# Side-chain swaps in a minibinder against alkyl hydroperoxide reductase E

The target was alkyl hydroperoxide reductase E: MTLEVATQAPDFTLKDQNNEEITLSSLRGEKNVLVVFYPLAFSGICTGELDALRDDLDQFQNADVQVVAVSVDSGFTLKAWSEQQGYDFPLLSDFWPHGRVASDYGVFNDKAGIANRGTFLVDTDGIIRFAEMKQPGEPRDQDAWKQALATLPA

The starting minibinder was: SEERKEWLIYIKEQFKEAKKKLKKMEKEGKYDKEKIKKLLKRIEKFEKMLKKDPNGNFSEETKLEMEGLIRKVRLFFAEN

Backbone model:
């Protein structure tokens, strides 16, 4: 079941492509977090989405907002992909236990063993302010993310 | 070494579950049988490699190839 707006976001600690840990709860009181789940590295739609995010990153990530992208790919795969595509935002590995964080957020696709295209905006209190889920074959509209960010308190 | 142990557990489990699901799909007969057979053959080749090296001392290239196969299988599952 996909998580609802106004509920507490499940905590996680995951490593990014540079083997650095990010713990969601450590950002409470500091930053809002845009959590972008996606199915797989090196796939066409995922590459298109993350390329667009990369090219327009300053509209999503700043002193008050951290962007993180999450998939079941290993750190090895994410490092190779991020170097190839020039992704500077954290790509978090939900590799082990497989898909545990995606499952906690209700976006794990049991049929295929990957994350669906789930997007969550978590505020500085750890509360979900925006929640979205699309199927693996359905690209997301990133203007919806910009609109969600505009709703955050100043 | 801790990361290598976690990777080994993951990759073995993923191949095991992928093979189980692919065999079920093959038996149902509703899917691309030729693609299923190719995927199964590749999985079984890597499973033999994993048995021969229980410590997981594979090159980065080999690890990426194993993970690449898992991605292909998962994409196949997502499309069907």
């Amino acid at each position: 079941m996909t998580l609802e707006v106004a509920t507490q976001a499940p905590d996680f600690t995951l490593k990014d492509q540079n083997n650095e840990e990010i713990t969601l709860s450590s950002l409470r009181g500091e930053k809002n977090v845009l959590v972008v789940f996606y199915p797989l590295a090196f796939s066409g739609i995922c590459t298109g989405e993350l390329d667009a995010l990369r090219d327009d990153l300053d509209q999503f990530q700043n002193a008050d907002v951290q962007v993180v992208a999450v998939s079941v790919d290993s750190g090895f795969t994410l490092k190779a992909w991020s170097e190839q595509q020039g992704y500077d935002f954290p790509l978090l590995s939900d590799f082990w236990p497989h898909g545990r964080v995606a499952s906690d957020y209700g976006v794990f696709n049991d049929k295929a063993g990957i994350a669906n295209r789930g997007t969550f905006l978590v505020d500085t209190d750890g509360i979900i302010r925006f929640a979205e889920m699309k199927q693996p074959g359905e690209p997301r509209d990133q203007d919806a993310w910009k609109q969600a960010l505009a709703t955050l308190p100043a | 070494s801790e990361e290598r142990k976690e990777w080994l557990i993951y990759i073995k489990e993923q191949f095991k579950e992928a093979k189980k699901k692919l065999k079920k799909m093959e038996k149902e007969g509703k899917y691309d049988k030729e693609k299923i057979k190719k995927l199964l053959k590749r999985i079984e080749k890597f499973e033999k490699m994993l048995k021969k090296d229980p410590n997981g001392n594979f090159s980065e290239e080999t690890k990426l190839e194993m993970e690449g196969l898992i991605r292909k299988v998962r994409l196949f599952f997502a499309e069907n």

All structures and outcomes here came from computational predictions of the interface, and none was measured.

## The binder's helix 2 and the target's Ser74 and Thr77

The first variant, binder Glu34 to Lys, was predicted to bind the target about as well as the starting design. Position 34 sat on helix 2 and made no steady target contact with either side chain, which probably explains why reversing its charge mattered so little. The starting design remained the current lead.

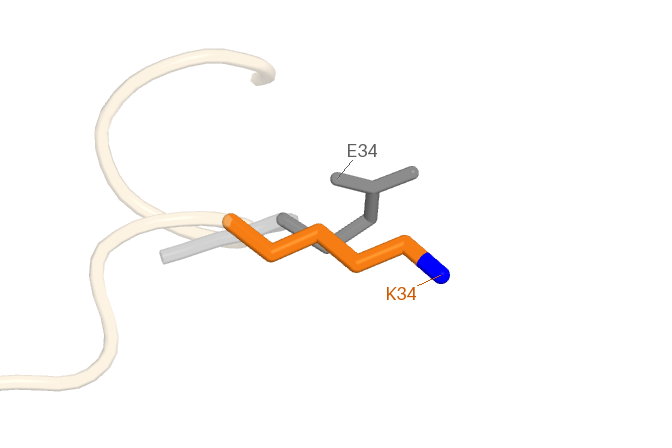
Glu34 to Lys, with the old side chain gray and the new one orange; target residues are blue in close-ups, but none is near enough to appear here. The close-ups each come from a single predicted structure, whose polar contacts are dashed; some don't hold up in repeat predictions, and the text doesn't count them.

Swapping binder Lys63 to Arg, Glu67 to Ala and Phe77 to Leu appeared to compromise predicted binding severely. On helix 3, Lys63 had rested against the target's Phe76, Glu67 had hydrogen-bonded to its Ser74 and Thr77, and Phe77 had covered its Ala112. The variant could not be placed reliably. Alanine cannot make those side-chain hydrogen bonds, so it was a plausible culprit, but the other swaps may have contributed.

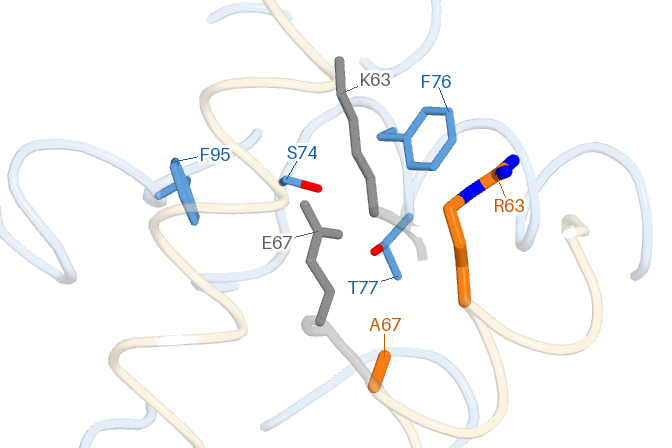
Glu67 to Ala and Lys63 to Arg beside the target's Ser74, Phe76, Thr77 and Phe95.

Binder Glu2 to Gln, Glu67 to Asp and Leu75 to Gln together had a beneficial effect on predicted affinity. Asp67 kept the hydrogen bonds to the target's Ser74 and Thr77, offering their hydroxyls the same carboxylate on a shorter arm. Before and after, position 2 on helix 1 had no steady partner, and position 75 on helix 3 only grazed the target's Leu40. Elsewhere, binder Glu3 lost its salt bridge to target Lys15, and binder Tyr10 came off target His98.

Aspartate may give up less flexibility on binding, but the contacts did not explain the gain, and no single swap could be credited. All three were carried forward in the current lead.

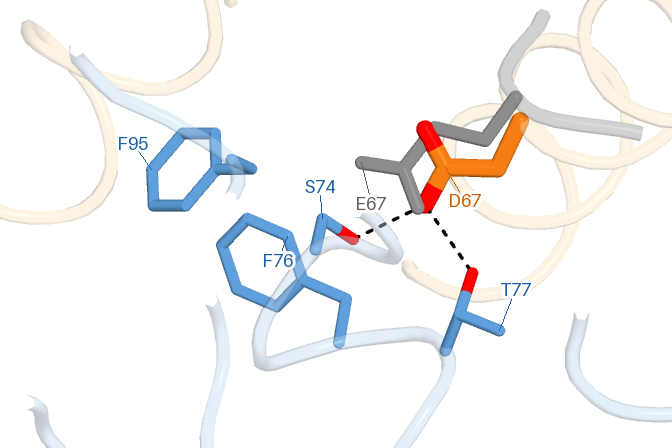
Glu67 to Asp with the target's Ser74, Phe76, Thr77 and Phe95.

## The target's loops around His98 and Lys111

After the swap of binder Arg74 to Ala, binding was expected to be far looser. From helix 3, the arginine had lain against the target's Leu40 and Ile114 and hydrogen-bonded to its His98. Arginine suits such a mixed surface because it has a hydrocarbon stem and a polar tip. Alanine has neither the reach nor the hydrogen-bonding group, and the prediction gave no trustworthy arrangement for the complex.

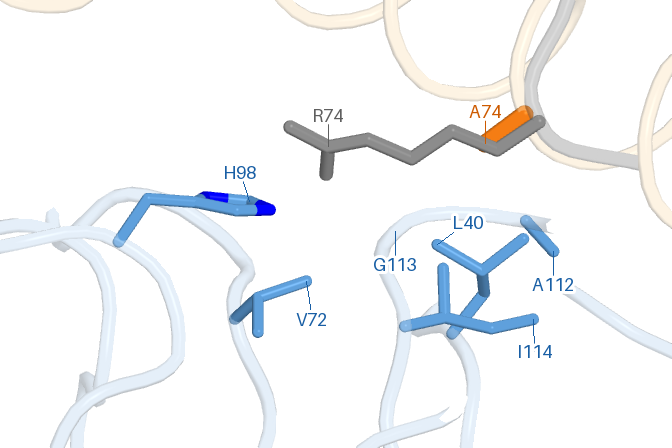
Arg74 to Ala among target residues including Leu40, His98 and Ile114.

The variant with binder Lys21 to Leu was modelled as a far worse binder than the current lead. Lys21, on helix 1, had hydrogen-bonded to the backbone of the target's Lys111. A lysine amine can donate to a backbone carbonyl, whereas a leucine side chain cannot. Losing that bond was the likely cause, although the variant's position was too uncertain to show what leucine did instead.

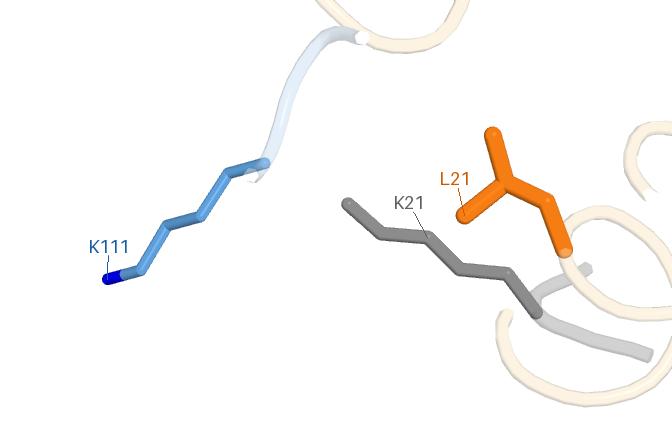
Lys21 to Leu next to the target's Lys111.

In the predictions, combining binder Ile9 to Pro, Glu60 to Leu and Arg74 to Ala appeared to weaken binding greatly. Ile9, on helix 1, had leaned on the target's Trp96, and Glu60, on helix 3, had just brushed its Phe76. No dependable new contacts could be read. Proline tends to disrupt helices, and removing Arg74 had already been very costly alone, so the result said little about either of the other swaps.

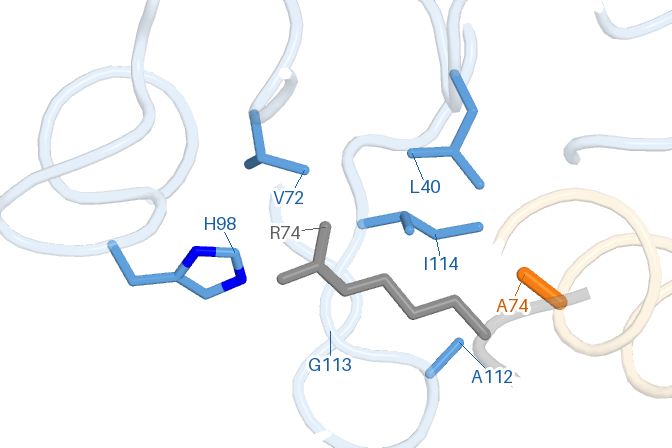
Arg74 to Ala from the combined variant, near the target's Leu40, His98 and Ile114.

The computed effect of binder Glu17 to Tyr on affinity was detrimental. Neither residue at this helix 1 position held a steady contact with the target, and binder Glu13 actually gained packing against target Trp96. The contacts did not account for the loss, and the current lead kept its glutamate.

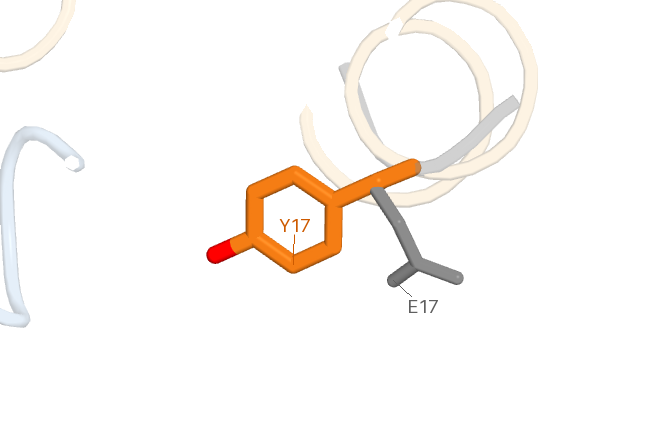
Glu17 to Tyr, with no target residue close enough to be drawn.

With Arg74 changed to Ser, the binder was predicted to hold on far more loosely. Its placement on the target also became unreliable. Serine can form hydrogen bonds, but it was probably too short to reach the target's His98 or cover its Leu40 and Ile114 as arginine had. Polarity alone did not seem to be enough here.

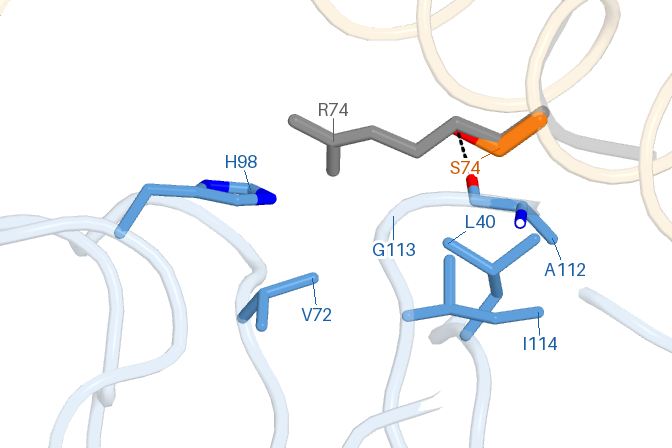
Arg74 to Ser facing the target's Leu40, Val72, His98 and Ile114.

## The target's Phe42, Ala80 and Trp96

Binder Arg71 to Asn gave a far worse predicted binder than the current lead. Arg71 sat about one turn from Arg74 on helix 3, where it lay against the target's Phe42 and hydrogen-bonded to its Thr77. Asparagine keeps a polar end but loses the charge and much of the length, so it presumably could not serve both partners. No convincing bound arrangement emerged.

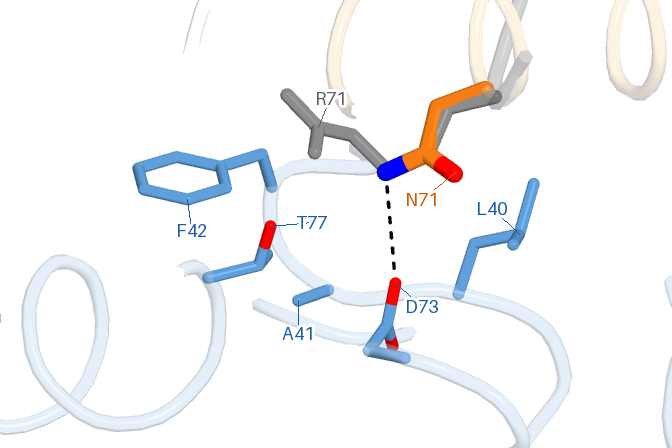
Arg71 to Asn near the target's Leu40, Phe42, Asp73 and Thr77.

By the calculations, binder Leu64 to Lys appeared to damage binding badly. This helix 3 leucine had nestled against the target's Phe76 and Ala80, both nonpolar. Lysine would bring a charged amine to a patch that offers little in exchange for the water it must shed. That was a reasonable explanation, though the variant's own contacts could not be established.

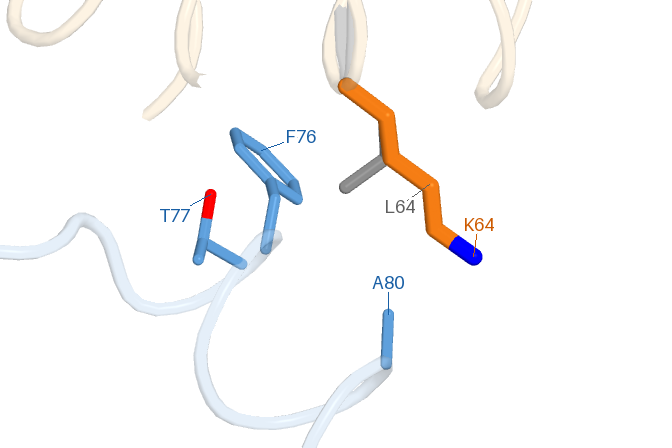
Leu64 to Lys, laid onto the earlier design's pose, with the target's Phe76, Thr77 and Ala80.

The joint effect of binder Leu64 to Met, Arg71 to Ala and Asn80 to Tyr on modelled affinity was strongly detrimental. Leu64 had packed against the target's Phe76 and Ala80, Arg71 had engaged its Phe42 and Thr77, and Asn80, in the terminal loop, had only skimmed its Lys111. Truncating the arginine was an obvious suspect, but with simultaneous swaps and an uncertain complex, the blame could not be divided.

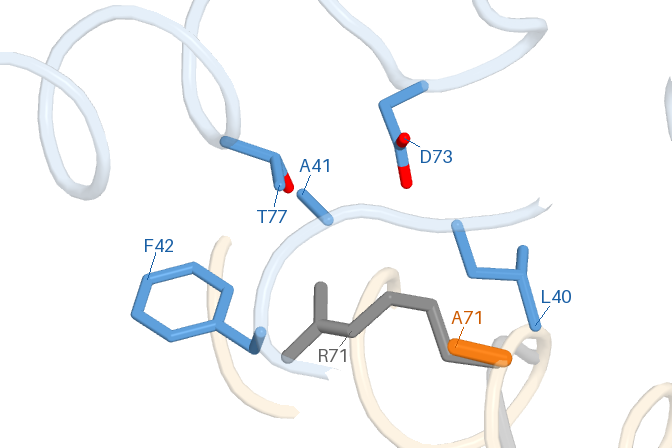
Arg71 to Ala, overlaid on the earlier design's pose, near the target's Leu40, Phe42 and Thr77.

After binder Arg74 to Gly, much weaker binding was expected. Glycine left no side chain to meet the target's Leu40, His98 or Ile114, and the binder found no well-defined position. Glycine can also loosen a helix, but helix-friendly alanine had fared very poorly too, as had serine. The simplest shared explanation was the loss of arginine's contacts.

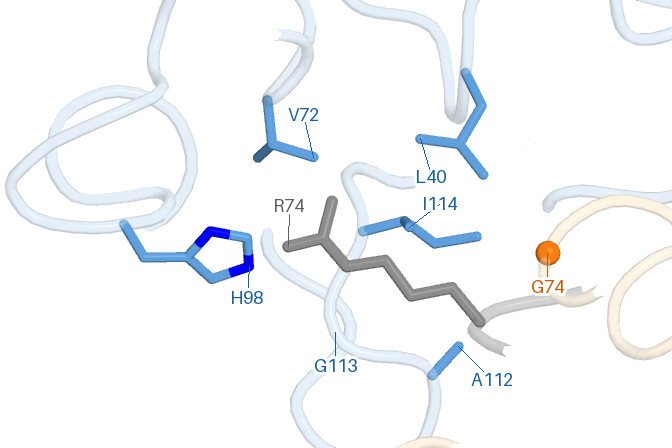
Arg74 to Gly opposite the target's Leu40, His98 and Ile114.

The variant carrying binder Glu6 to Val was computed to be a worse binder than the current lead. On helix 1, Glu6 had made only glancing contact with the target's Phe95. Valine packed against both that residue and the neighbouring Trp96, while binder Tyr10 gained contact with target Trp96 and His98. These added contacts did not explain the decline. Valine's branching close to the backbone is unfavorable in helices, which may have outweighed the extra packing.

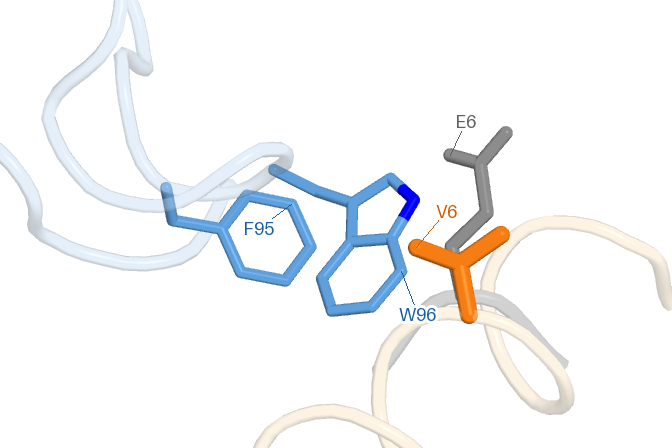
Glu6 to Val beside the target's Phe95 and Trp96.

Binder Glu13 to Ala, Leu64 to Ala and Ala78 to Gly together appeared to cut predicted binding sharply. Glu13, on helix 1, had lightly touched the target's Trp96, and Ala78, on helix 3, had grazed its Lys111, Ala112 and Ile114. Leu64 had made the firmest contact, with target Phe76 and Ala80. The variant's docking was unresolved, so lost packing at position 64 and helix fraying at position 78 both remained possible causes.

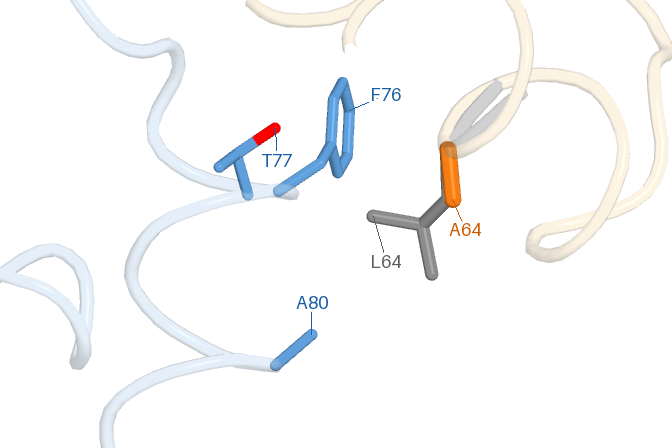
Leu64 to Ala, superimposed on the earlier design's pose, with the target's Phe76, Thr77 and Ala80.

For binder Arg71 to Trp, the expected effect on affinity was a large loss. Tryptophan might seem a natural partner for the target's Phe42, but its rigid rings could hardly copy arginine's flexible reach to target Thr77, and the complex was not predicted with confidence. Together with the asparagine result, this suggested that the site favored arginine's combination of length, charge and hydrogen bonding.

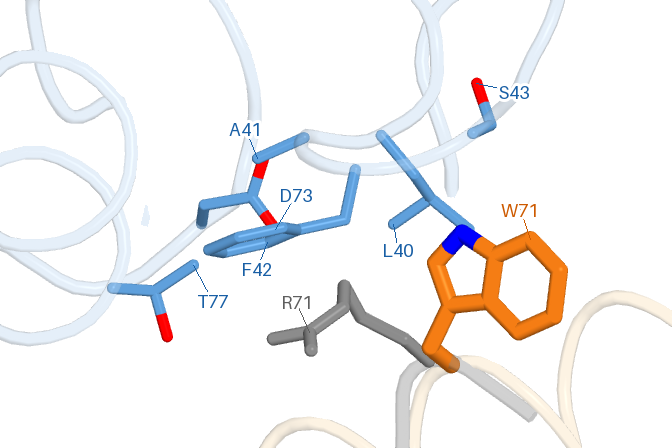
Arg71 to Trp among the target's Leu40, Phe42, Ser43, Asp73 and Thr77.

## The target's Phe76 and Phe95

After Glu60 to Leu alone, the binder was predicted to bind far more tightly. Where glutamate had scarcely reached the target's Phe76 from helix 3, leucine packed against it, plausibly shielding the ring from water without bringing a charge alongside. Farther away, binder Tyr10 gained packing on target Trp96, while target His98 gained a hydrogen bond from binder Gln14 and packing from binder Arg74. Some of the benefit may therefore have come from better seating of the whole binder.

This variant became the current lead. The same swap had earlier accompanied Ile9 to Pro and Arg74 to Ala, a reminder that a poor combination can hide a useful change.

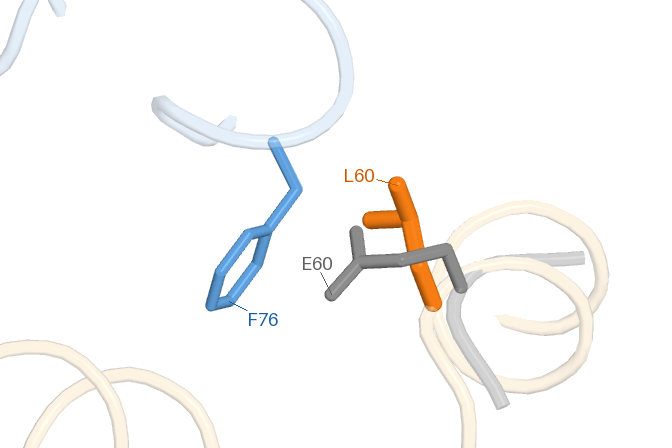
Glu60 to Leu next to the target's Phe76.

Binder Glu3 to Leu produced a better predicted binder than the current lead. Glu3, near the start of helix 1, had already lost its salt bridge to the target's Lys15 and was lying against its Phe76. Leucine kept that contact and added the target's Phe95, so a nonpolar side chain probably suited these aromatic neighbours better than a carboxylate. The swap joined the current lead.

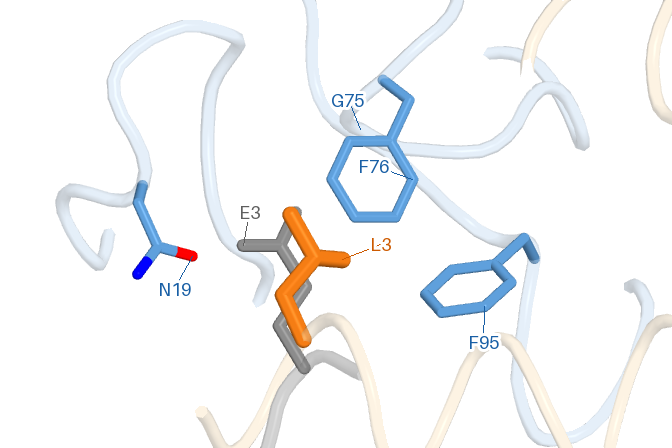
Glu3 to Leu with the target's Asn19, Gly75, Phe76 and Phe95.

As modelled, binder Glu6 to Ser, Gln14 to Glu and Leu64 to Met appeared to impair binding heavily. In the current lead, Glu6 rested on the target's Phe95 and Trp96, Gln14 on helix 1 both touched and hydrogen-bonded to its His98, and Leu64 met its Phe76 and Ala80. The variant yielded no reliable geometry. Serine is shorter, glutamate lacks glutamine's amide donor, and methionine is more flexible than leucine, but none of these swaps was tested alone. They were not kept.

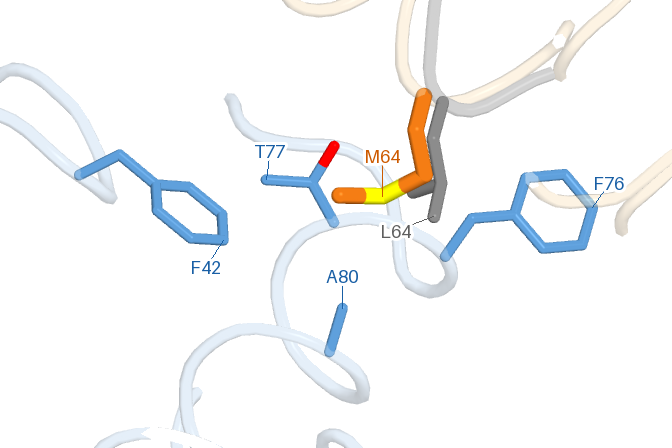
Leu64 to Met near the target's Phe42, Phe76, Thr77 and Ala80.

## The interface as a whole

The best design overall carried Glu2 to Gln, Glu3 to Leu, Glu60 to Leu, Glu67 to Asp and Leu75 to Gln. It was predicted to bind far better than the starting design, with a confidently modelled interface.

Its sequence was: SQLRKEWLIYIKEQFKEAKKKLKKMEKEGKYDKEKIKKLLKRIEKFEKMLKKDPNGNFSLETKLEMDGLIRKVRQFFAEN

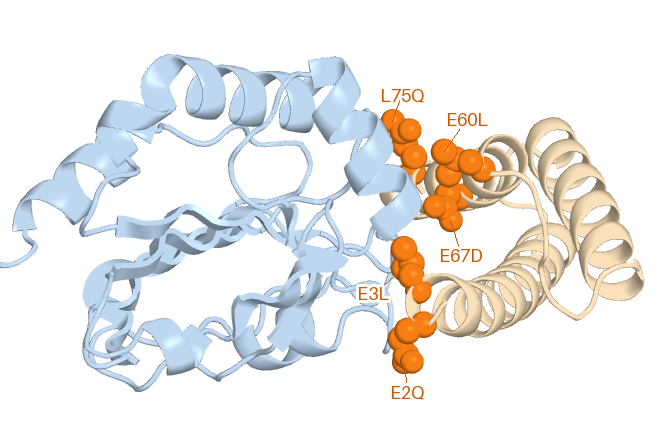
The whole final complex, with the target pale blue, the binder pale orange and the side chains that differ from the start shown as orange spheres.

The predictions favored nonpolar cover for the target's Phe76, supplied by binder leucines at positions 3, 60 and 64, with Trp7 and Lys63 alongside. Binder Glu6, Ile9, Tyr10 and Glu13 lined the target's Phe95 and Trp96 patch, and binder Phe77 met target Ala112.

They also favored polar groups with suitable reach. In the binder, these were a carboxylate at 67 for target Ser74 and Thr77, arginine at 71 for target Phe42 and Thr77, arginine at 74 for target Leu40, His98 and Ile114, and lysine at 21 for the backbone of target Lys111. Binder Gln14 added a hydrogen bond to target His98. Single swaps supported the arginines and the lysine, whereas positions 14 and 67 were changed only in combinations.

The predictions argued against replacing either of those binder arginines, putting leucine at 21 or lysine at 64, and, for less clear reasons, valine at 6 or tyrosine at 17. Added hydrophobicity was favored specifically where leucine replaced a glutamate beside the target's Phe76.